User: This site is nearly all small or greasy side chains, with a single charged residue among them, an aspartate. The target is a peptidase C-terminal archaeal/bacterial domain-containing protein from an Acidobacteriota bacterium, and the sequence may be only one domain of it. What makes a minibinder better here? These are the starting sequences.
Target: MRRLTLPLAGLLCALGAAACGSSLLSQIPTAPSSSPKTDTFAGQLTTNGGTSFSFTTVASGPVKATLTDVGGGVAIGFSLGTWDGTTCHLVMANDAAVAGAVLSGTASSAGTYCVRVYDPSPSTVTDAVSYSVNVEYPGPKT
Starting binder: MSNEEKLREMLEYYKKTKEESTATLPLPDGSLRIRINSDGSIVVSPSGKNSITAVEEDGKLTYYIKLGKKTYEIRVEVEDEENNLYKLTFYEQ

Backbone model:
């Protein structure tokens, strides 16, 4: 009876209020906690280059990254992952992505995620290659 | 060697060595590369104008891959979380 032996309501409420709140989810109105937000990232990819773009979800929900344009029809690296503050830790990738490539998943929690475009191997990108990426994710309401 | 056997060999190599392990699965409409990094993270890389969707449900991770007009599945189940041991199952839809 570990938790039942803590009669000090003030301390237990401070610690248990967050935990008790989760057990009442069925009693809370089901208004959406987030709205889909789309970020667009664009730039130039150079030989042996790579660039990560972070985005922050405010809730769990679907994430969809689309490589919307790639100059010259070049196949490039395109990936989706989790952001630790400095590195995009990949969850999925396409090492030969062309325009129209999609990477999708479900963010399991609010957090910071990333997309990355990159030269997938030495000499694949011989001149600068333009690209554009759209990312749809759970963003703030409104 | 079948694509399922290639996945099994990749997993056994990782299990024995804990080093990066890779399988390349040739498919009618392209290829699919699966990599297990030394830290146990998994990267699935289709080729070309293709899409990949990852869905997590009931502690299982499924990759849905569209290559051309075909859809493929890679289902990832954790057999031993402490040791990053996985079961990967490949399906053609």
């Amino acid at each position: 009876m570990r938790r039942l032996t803590l009669p000090l309501a003030g301390l237990l409420c401070a610690l248990g209020a967050a935990a008790c709140g989760s057990s009442l989810l069925s009693q809370i109105p089901t208004a959406p906690s987030s709205s889909p937000k789309t970020d667009t990232f664009a730039g130039q990819l150079t030989t042996n280059g790579g660039t990560s773009f972070s985005f922050t979800t405010v809730a769990s929900g679907p994430v969809k990254a689309t490589l919307t344009d790639v100059g010259g029809g070049v196949a490039i690296g395109f990936s989706l992952g989790t952001w630790d503050g400095t590195t995009c830790h990949l969850v999925m990738a396409n090492d030969a992505a062309v325009a129209g490539a999609v990477l999708s998943g479900t963010a399991s929690s609010a957090g910071t995620y990333c997309v990355r475009v990159y030269d997938p191997s030495p000499s694949t990108v011989t001149d600068a290659v333009s690209y554009s990426v759209n990312v749809e994710y759970p963003g703030p309401k409104t | 060697m079948s694509n399922e056997e290639k996945l099994r060999e990749m997993l056994e190599y990782y299990k024995k060595t804990k080093e990066e392990s890779t399988a390349t699965l040739p498919l009618p409409d392209g290829s699919l590369r699966i990599r297990i990094n030394s830290d146990g993270s998994i990267v699935v890389s289709p080729s070309g104008k293709n899409s990949i969707t990852a869905v997590e449900e009931d502690g299982k991770l499924t990759y849905y891959i569209k290559l051309g007009k075909k859809t493929y599945e890679i289902r990832v189940e954790v057999e031993d979380e402490e040791n990053n041991l996985y079961k990967l199952t490949f399906y053609e839809q």

Advisor: That aspartate is the target's Asp95, next to the strand running from Leu90 to Asn94. In the starting model, the binder's Arg33 forms a salt bridge with it. Binder strand 3 (Val43 to Pro46) lies along that target strand, and binder strand 4 (Ser51 onwards) runs beside the target's Val102 to Ser104. Structures and binding effects alike come from computation; nobody has measured them. Each candidate changes the parent, the best design so far, and replaces it only if predicted to be better.

User: Start in strand 3, where the binder's Val43 packs against the target's Ala93. Does the V43N substitution tend to improve or spoil binding?

Advisor: It's predicted to do neither, so the parent stays. The model can't place Asn43 reliably. A polar side chain facing alanine might be expected to cost something, and the contacts don't explain why it doesn't.

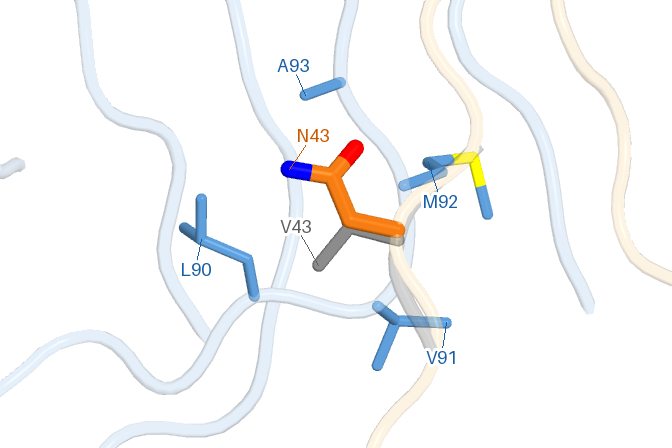
V43N, with the old side chain in gray, the new one in orange and the target's Leu90, Val91, Met92 and Ala93 in blue; the variant is laid onto the earlier design's pose. Each close-up shows one of several predicted models, with close polar atoms joined by dashes; the description keeps to bonds found in a majority of the models.

User: Now the loop between strands 3 and 4. Lys49 packs on the target's Gly100, and Asn50 pairs backbone to backbone with Val102. Predict the consequence of K49R plus N50F for target engagement.

Advisor: Probably weaker engagement, so the parent is kept. Neither new residue has a dependable position. K49R keeps the positive charge, while N50F swaps a small polar group for a bulky aromatic one that may not fit the loop. The pair was tested together, so the blame can't be assigned.

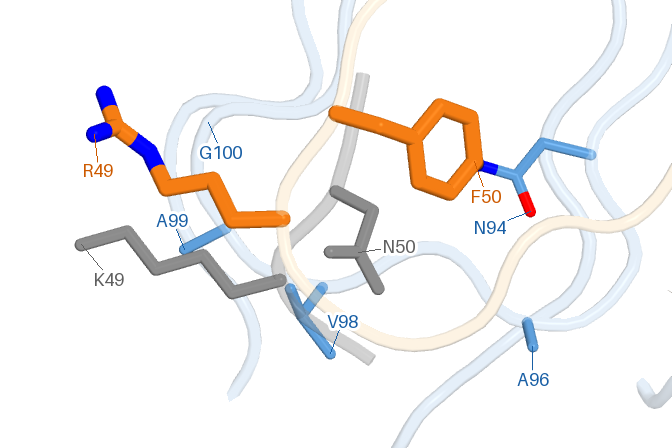
K49R and N50F beside the target's Asn94, Ala96, Val98, Ala99 and Gly100.

User: In strand 4, Ala54 makes a backbone hydrogen bond with the target's Ser104. Rate A54H: helps, hurts, or neutral?

Advisor: Predicted to hurt. The parent is unchanged. His54 has no well-defined place in the model. The likely reason is size: a polar ring now stands where there was only a methyl group.

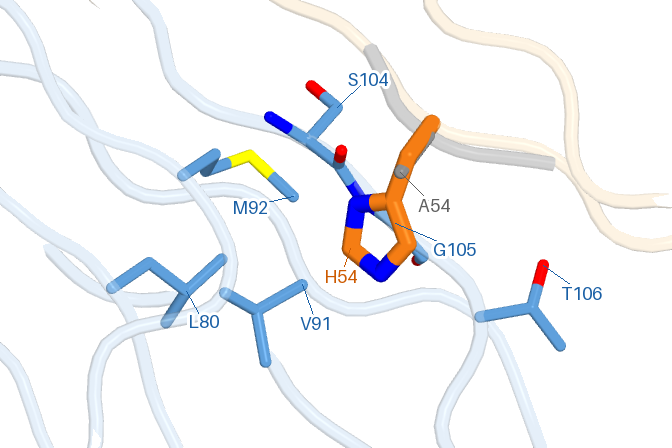
A54H, laid onto the earlier design's pose, with the target's Leu80, Val91, Met92, Ser104, Gly105 and Thr106.

User: Back in strand 3, Val44 pairs through its backbone with the target's Ala93. Describe the binding consequence of V44A.

Advisor: None, by prediction, and the parent stands. The binder settles a little differently, leaving Ala44 only lightly in touch with Ala93 and Asn94. The contacts don't show why losing the modelled hydrogen bond costs nothing.

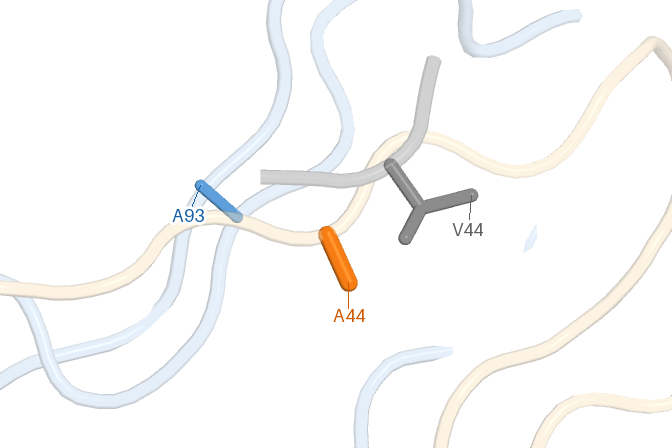
V44A next to the target's Ala93.

User: Next, a pair: R33E, at the residue holding the salt bridge with Asp95, and T53Y, where Thr53 in strand 4 packs on the target's Ser104. How's binding affected?

Advisor: Negatively, the model expects, so the parent remains. Neither Glu33 nor Tyr53 is placed with confidence. R33E sets a negative charge near the target's own negative charge, which plausibly repels, but T53Y also adds a lot of bulk, and the two effects can't be separated.

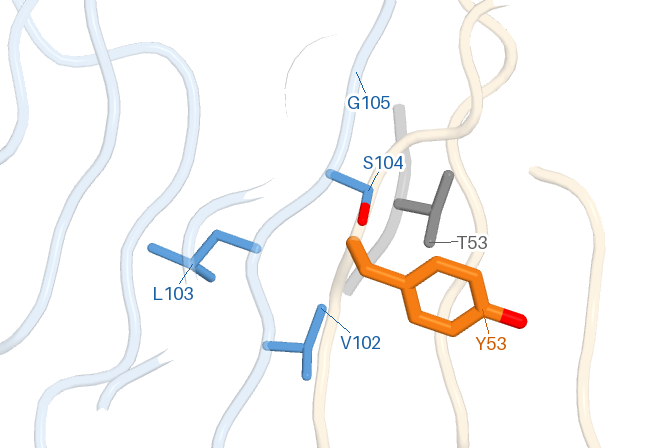
T53Y, laid onto the earlier design's pose, with the target's Val102, Leu103, Ser104 and Gly105.

User: Ser45, in strand 3, packs on the target's Asp95, and Ser47, in the loop after it, brushes Ala96. Do S45L and S47D together tend to improve or spoil binding?

Advisor: They're predicted to spoil it, and the parent holds. The model is unsure where either side chain goes. One possible cause is the negative charge that S47D adds close to Asp95, though S45L could be just as responsible.

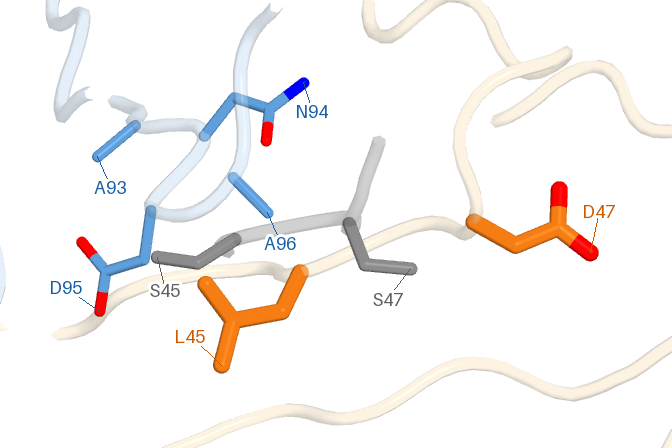
S45L and S47D with the target's Ala93, Asn94, Asp95 and Ala96.

User: Take Ser45 again, this time as S45N, joined by I52M. Ile52, in strand 4, packs on the target's Leu103 and makes backbone hydrogen bonds with Val102 and Ser104. Predict the consequence for engagement.

Advisor: Probably weaker engagement; the parent doesn't change. Both new residues are poorly resolved in the model. Methionine is greasy like isoleucine but more flexible, so it may pack less firmly. With S45N alongside, that remains a guess.

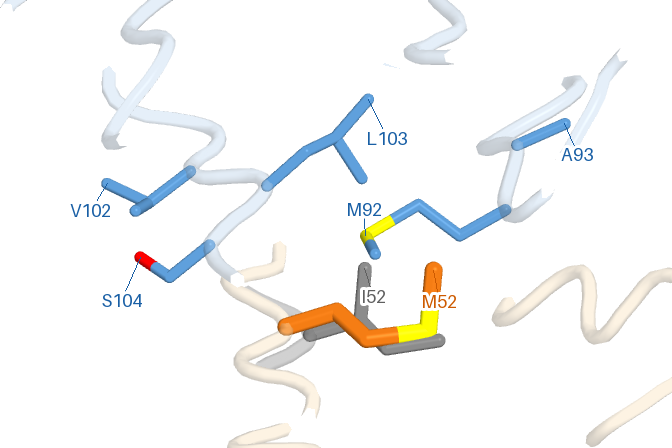
I52M, laid onto the earlier design's pose, with the target's Met92, Ala93, Val102, Leu103 and Ser104.

User: What about I52W with G48T? Gly48 is in the loop after strand 3 and bonds backbone to backbone with the target's Ala96. Helps, hurts, or neutral?

Advisor: Hurts, according to the prediction, so the parent carries on. Neither Thr48 nor Trp52 finds a clear position. Both substitutions add bulk, which may crowd a close-fitting surface, but the result doesn't say which one matters more.

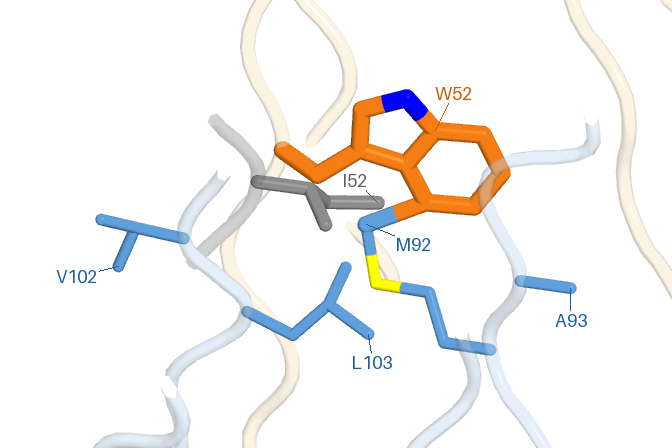
I52W near the target's Met92, Ala93, Val102 and Leu103.

User: Now R33Q, which removes the charge facing Asp95, together with P46F. Pro46 ends strand 3 and only grazes the target's Ala93, Asn94 and Ala96. A verdict on the consequence?

Advisor: None, as predicted, so the parent is retained. Gln33 has no lasting contact with the target. Phe46 packs on Ala93 and Asn94 and gains backbone hydrogen bonds with Ala93 and Asp95. The binder also shifts: Val43 moves from Ala93 to Leu90, Val44 bonds with Val91, and Ser45 packs on Ala93. Gains around 46 may be offsetting the lost charge pair, but the pairing of edits leaves that open.

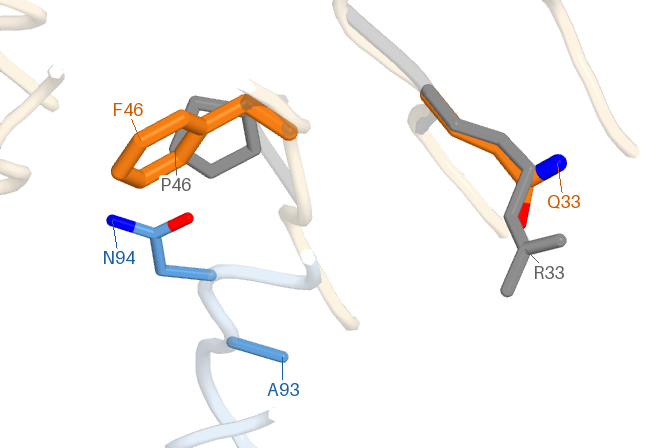
P46F, from the candidate that also carries R33Q, with the target's Ala93 and Asn94; the old binder is laid onto the new pose.

User: Two residues without steady target contact: Pro26 in strand 1 and Val78 in strand 6. How's binding affected by P26R plus V78I?

Advisor: Positively, by prediction. This candidate becomes the new parent, carrying Arg26 and Ile78. Neither residue gains a steady contact, although the binder's placement shifts. The contacts don't explain the gain, and neither substitution can claim it alone.

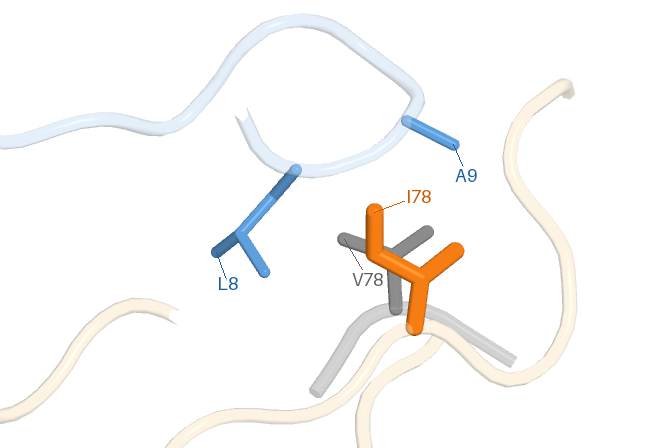
V78I near the target's Leu8 and Ala9, with the old binder laid onto the new pose.

User: In this parent, Thr53 hydrogen-bonds with the target's Ser104, while Glu57, further along strand 4, has no steady target contact. Do T53D and E57S tend to improve or spoil binding?

Advisor: The prediction is that they spoil it, so the parent stays. The binder shifts, and Asp53 is left just grazing Ser104 and Gly105; Ser57 still touches nothing steadily. Asp53 puts a charge beside neutral residues, which may be unfavorable, but E57S could contribute too.

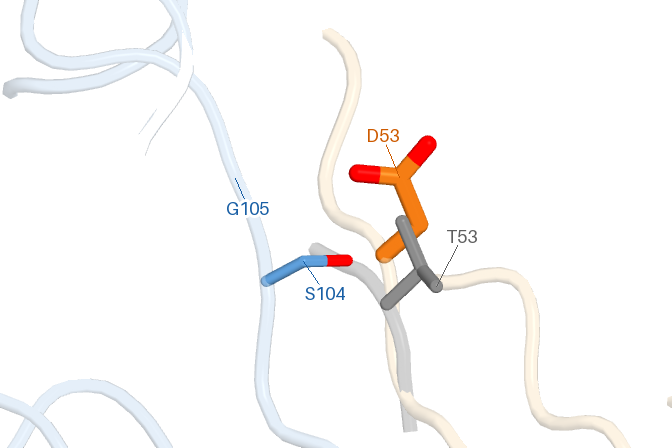
T53D with the target's Ser104 and Gly105.

User: Then T53S alone, a gentler change to the residue bonded with Ser104. Predict the consequence for engagement.

Advisor: Probably weaker engagement, with no change of parent. Ser53 isn't confidently placed. Serine keeps threonine's hydroxyl and loses only a methyl group, so the hydroxyl by itself doesn't seem to be enough; the methyl may help with packing.

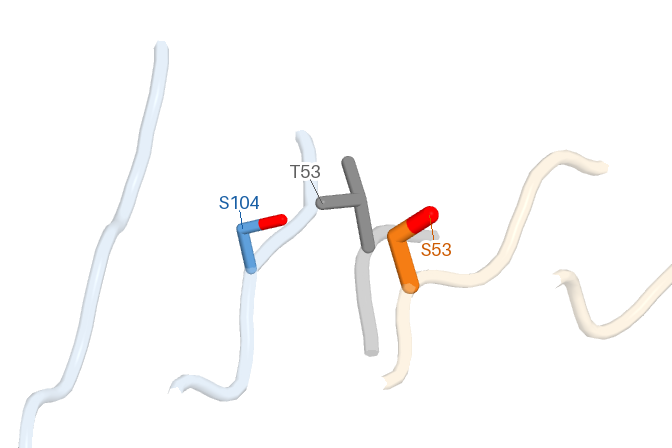
T53S beside the target's Ser104.

User: Consider N50H with E56R. Asn50 sits lightly against the target's Asn94, Ala101 and Val102, and Glu56, in strand 4, lightly against Cys13 and Ser108. Rate the pair.

Advisor: Hurts, and the predicted loss is large. The parent is kept. Neither His50 nor Arg56 has a trustworthy position. Both side chains are larger, and E56R also reverses a charge; either could be the problem, and the pair doesn't reveal which.

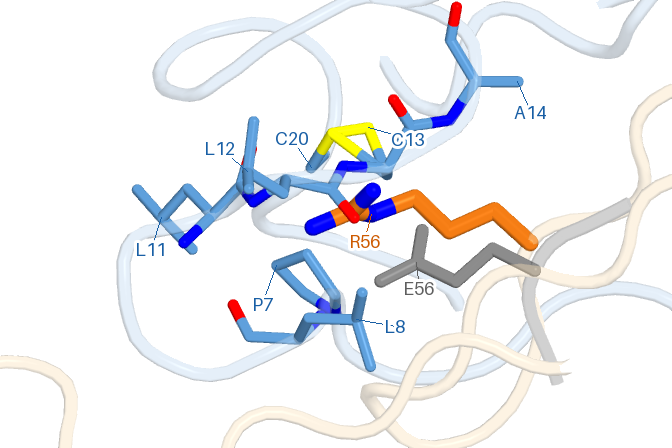
E56R, laid onto the earlier design's pose, with the target's Pro7, Leu8, Leu11, Leu12, Cys13, Ala14 and Cys20.

User: Glu57 once more, with no steady target contact, now as E57P. One word?

Advisor: Decline, by prediction, and the parent stands. Pro57 isn't reliably positioned. With no contact to lose, the likelier cause is within the binder: proline lacks the backbone hydrogen that strands use for pairing, so it may disturb strand 4.

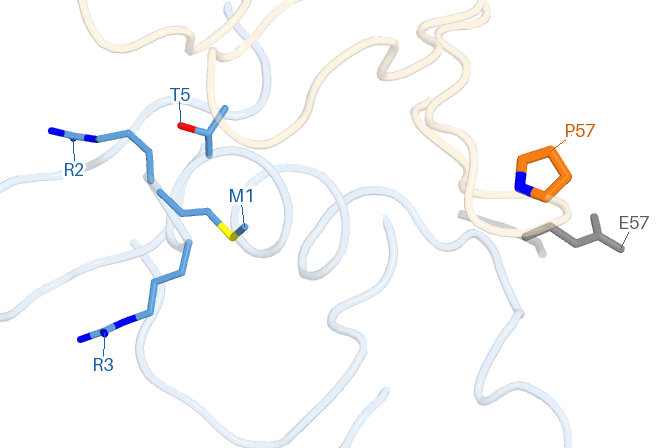
E57P with the target's Met1, Arg2, Arg3 and Thr5.

User: Return to Pro46, at the end of strand 3, which barely meets the target's Asn94 and Ala96. How's binding affected by P46I alone?

Advisor: Positively, and by a wide margin in the prediction. This is the new parent, with Ile46 added. Ile46 packs on Asn94 and makes backbone hydrogen bonds with Ala93 and Asp95. As the binder shifts, Val43 packs on Met92 instead of Ala93, Val44 bonds with Val91, and Ser45 packs on Ala93 rather than Asp95; a salt bridge from Arg35 to Asp95 is lost. The likely reason is that isoleucine supplies the backbone hydrogen proline lacks, plus a greasy side chain that suits a strand.

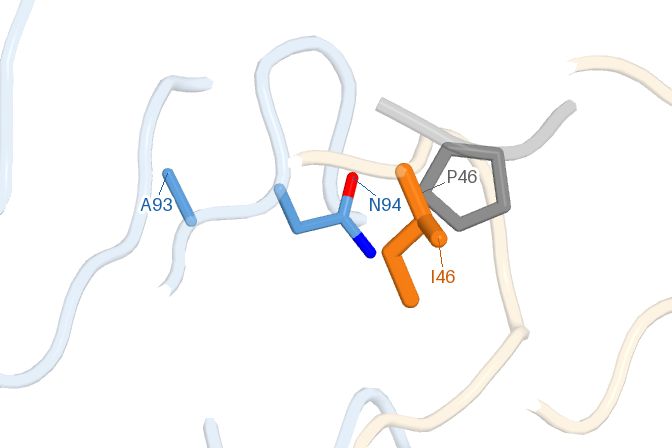
P46I against the target's Ala93 and Asn94.

User: With that parent, take D29E, in a loop away from the target, and I78V, where Ile78 now packs on the target's Leu8. Improve or spoil?

Advisor: The pair is predicted to improve binding, and this candidate becomes the parent. Glu29 keeps the negative charge and still makes no steady contact; Val78, the starting residue restored, still packs on Leu8. Lys49 loses its packing on Gly100 as the binder moves slightly. The contacts don't account for the gain, nor does the pair show where it comes from.

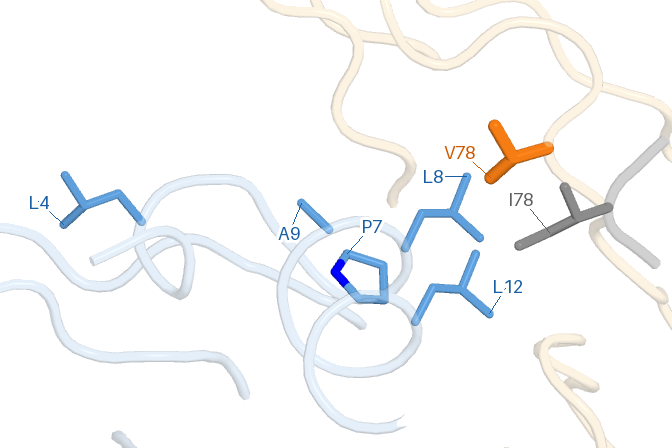
I78V with the target's Leu4, Pro7, Leu8, Ala9 and Leu12.

User: Now I46T plus G48L. Ile46 has the contacts just described, and Gly48 makes backbone hydrogen bonds with the target's Asn94 and Ala96. Predict the consequence for engagement.

Advisor: Probably much weaker engagement, so the parent is unchanged. Neither Thr46 nor Leu48 is modelled with confidence. Threonine is smaller and more polar than isoleucine, and leucine adds bulk where glycine had none; either may be at fault.

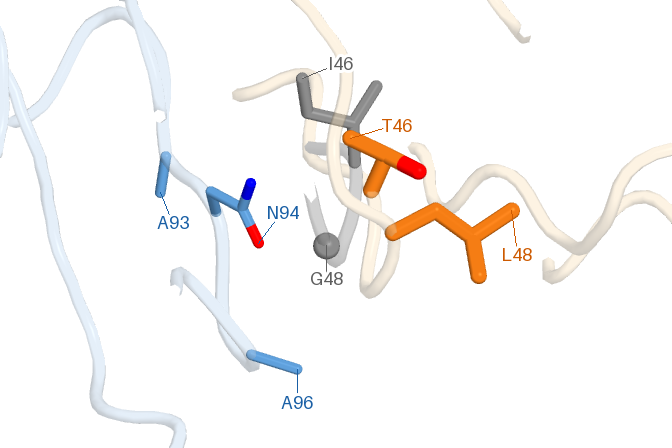
I46T and G48L with the target's Ala93, Asn94 and Ala96.

User: So which design is the overall best, and what does this target want from a binder?

Advisor: The best is the candidate that brought in D29E and I78V. It differs from the start by P26R, D29E and P46I, and is predicted to bind far better.
Final binder: MSNEEKLREMLEYYKKTKEESTATLRLPEGSLRIRINSDGSIVVSISGKNSITAVEEDGKLTYYIKLGKKTYEIRVEVEDEENNLYKLTFYEQ

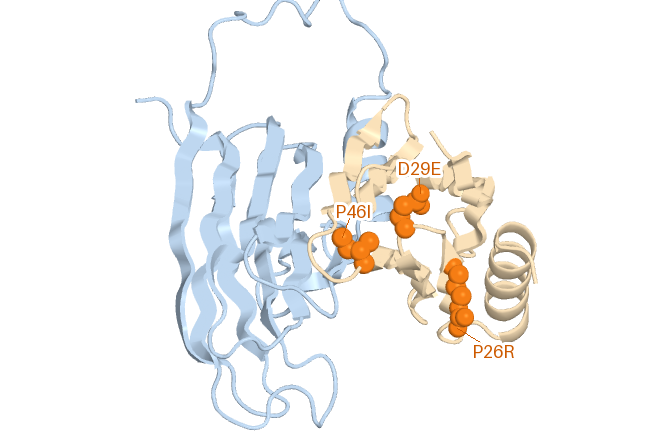
The whole final complex, with the target in pale blue, the binder in pale orange and the side chains that differ from the start as orange spheres.

Advisor: The predictions favor a binder whose strand 3 pairs closely with the target's Val91 to Asp95. Position 46 is the clearest lesson: isoleucine in place of proline gives a large predicted gain by itself. Phenylalanine there came out level alongside R33Q, and threonine did much worse alongside G48L, so those two comparisons are less certain. Positions 43 and 44 look more forgiving, since V43N and V44A were each predicted neutral in the starting design.

Strand 4 wants close, modest side chains beside Val102 to Ser104. Keep threonine at 53, where even serine is predicted to cost binding, and something small at 54, where histidine does. Isoleucine at 52 packs on Met92 and Leu103; methionine and tryptophan both fared worse, though each came with another substitution. Glycine at 48 also looks worth keeping, with the same caution.

Arg33 suits Asp95 by charge. Glutamate there came with a predicted loss and glutamine with no change, both in pairs, so its own worth is unsettled. Farther along, the binder's Ile42, Leu61, Val76, Val78 and Tyr86 pack on the target's Leu8, which calls for greasy side chains, though only position 78 was varied, and always with a partner.

What to avoid, on these predictions: proline at 57, bulk at 54, and, more tentatively, bulk in the 48 to 50 loop or added negative charge near Asp95.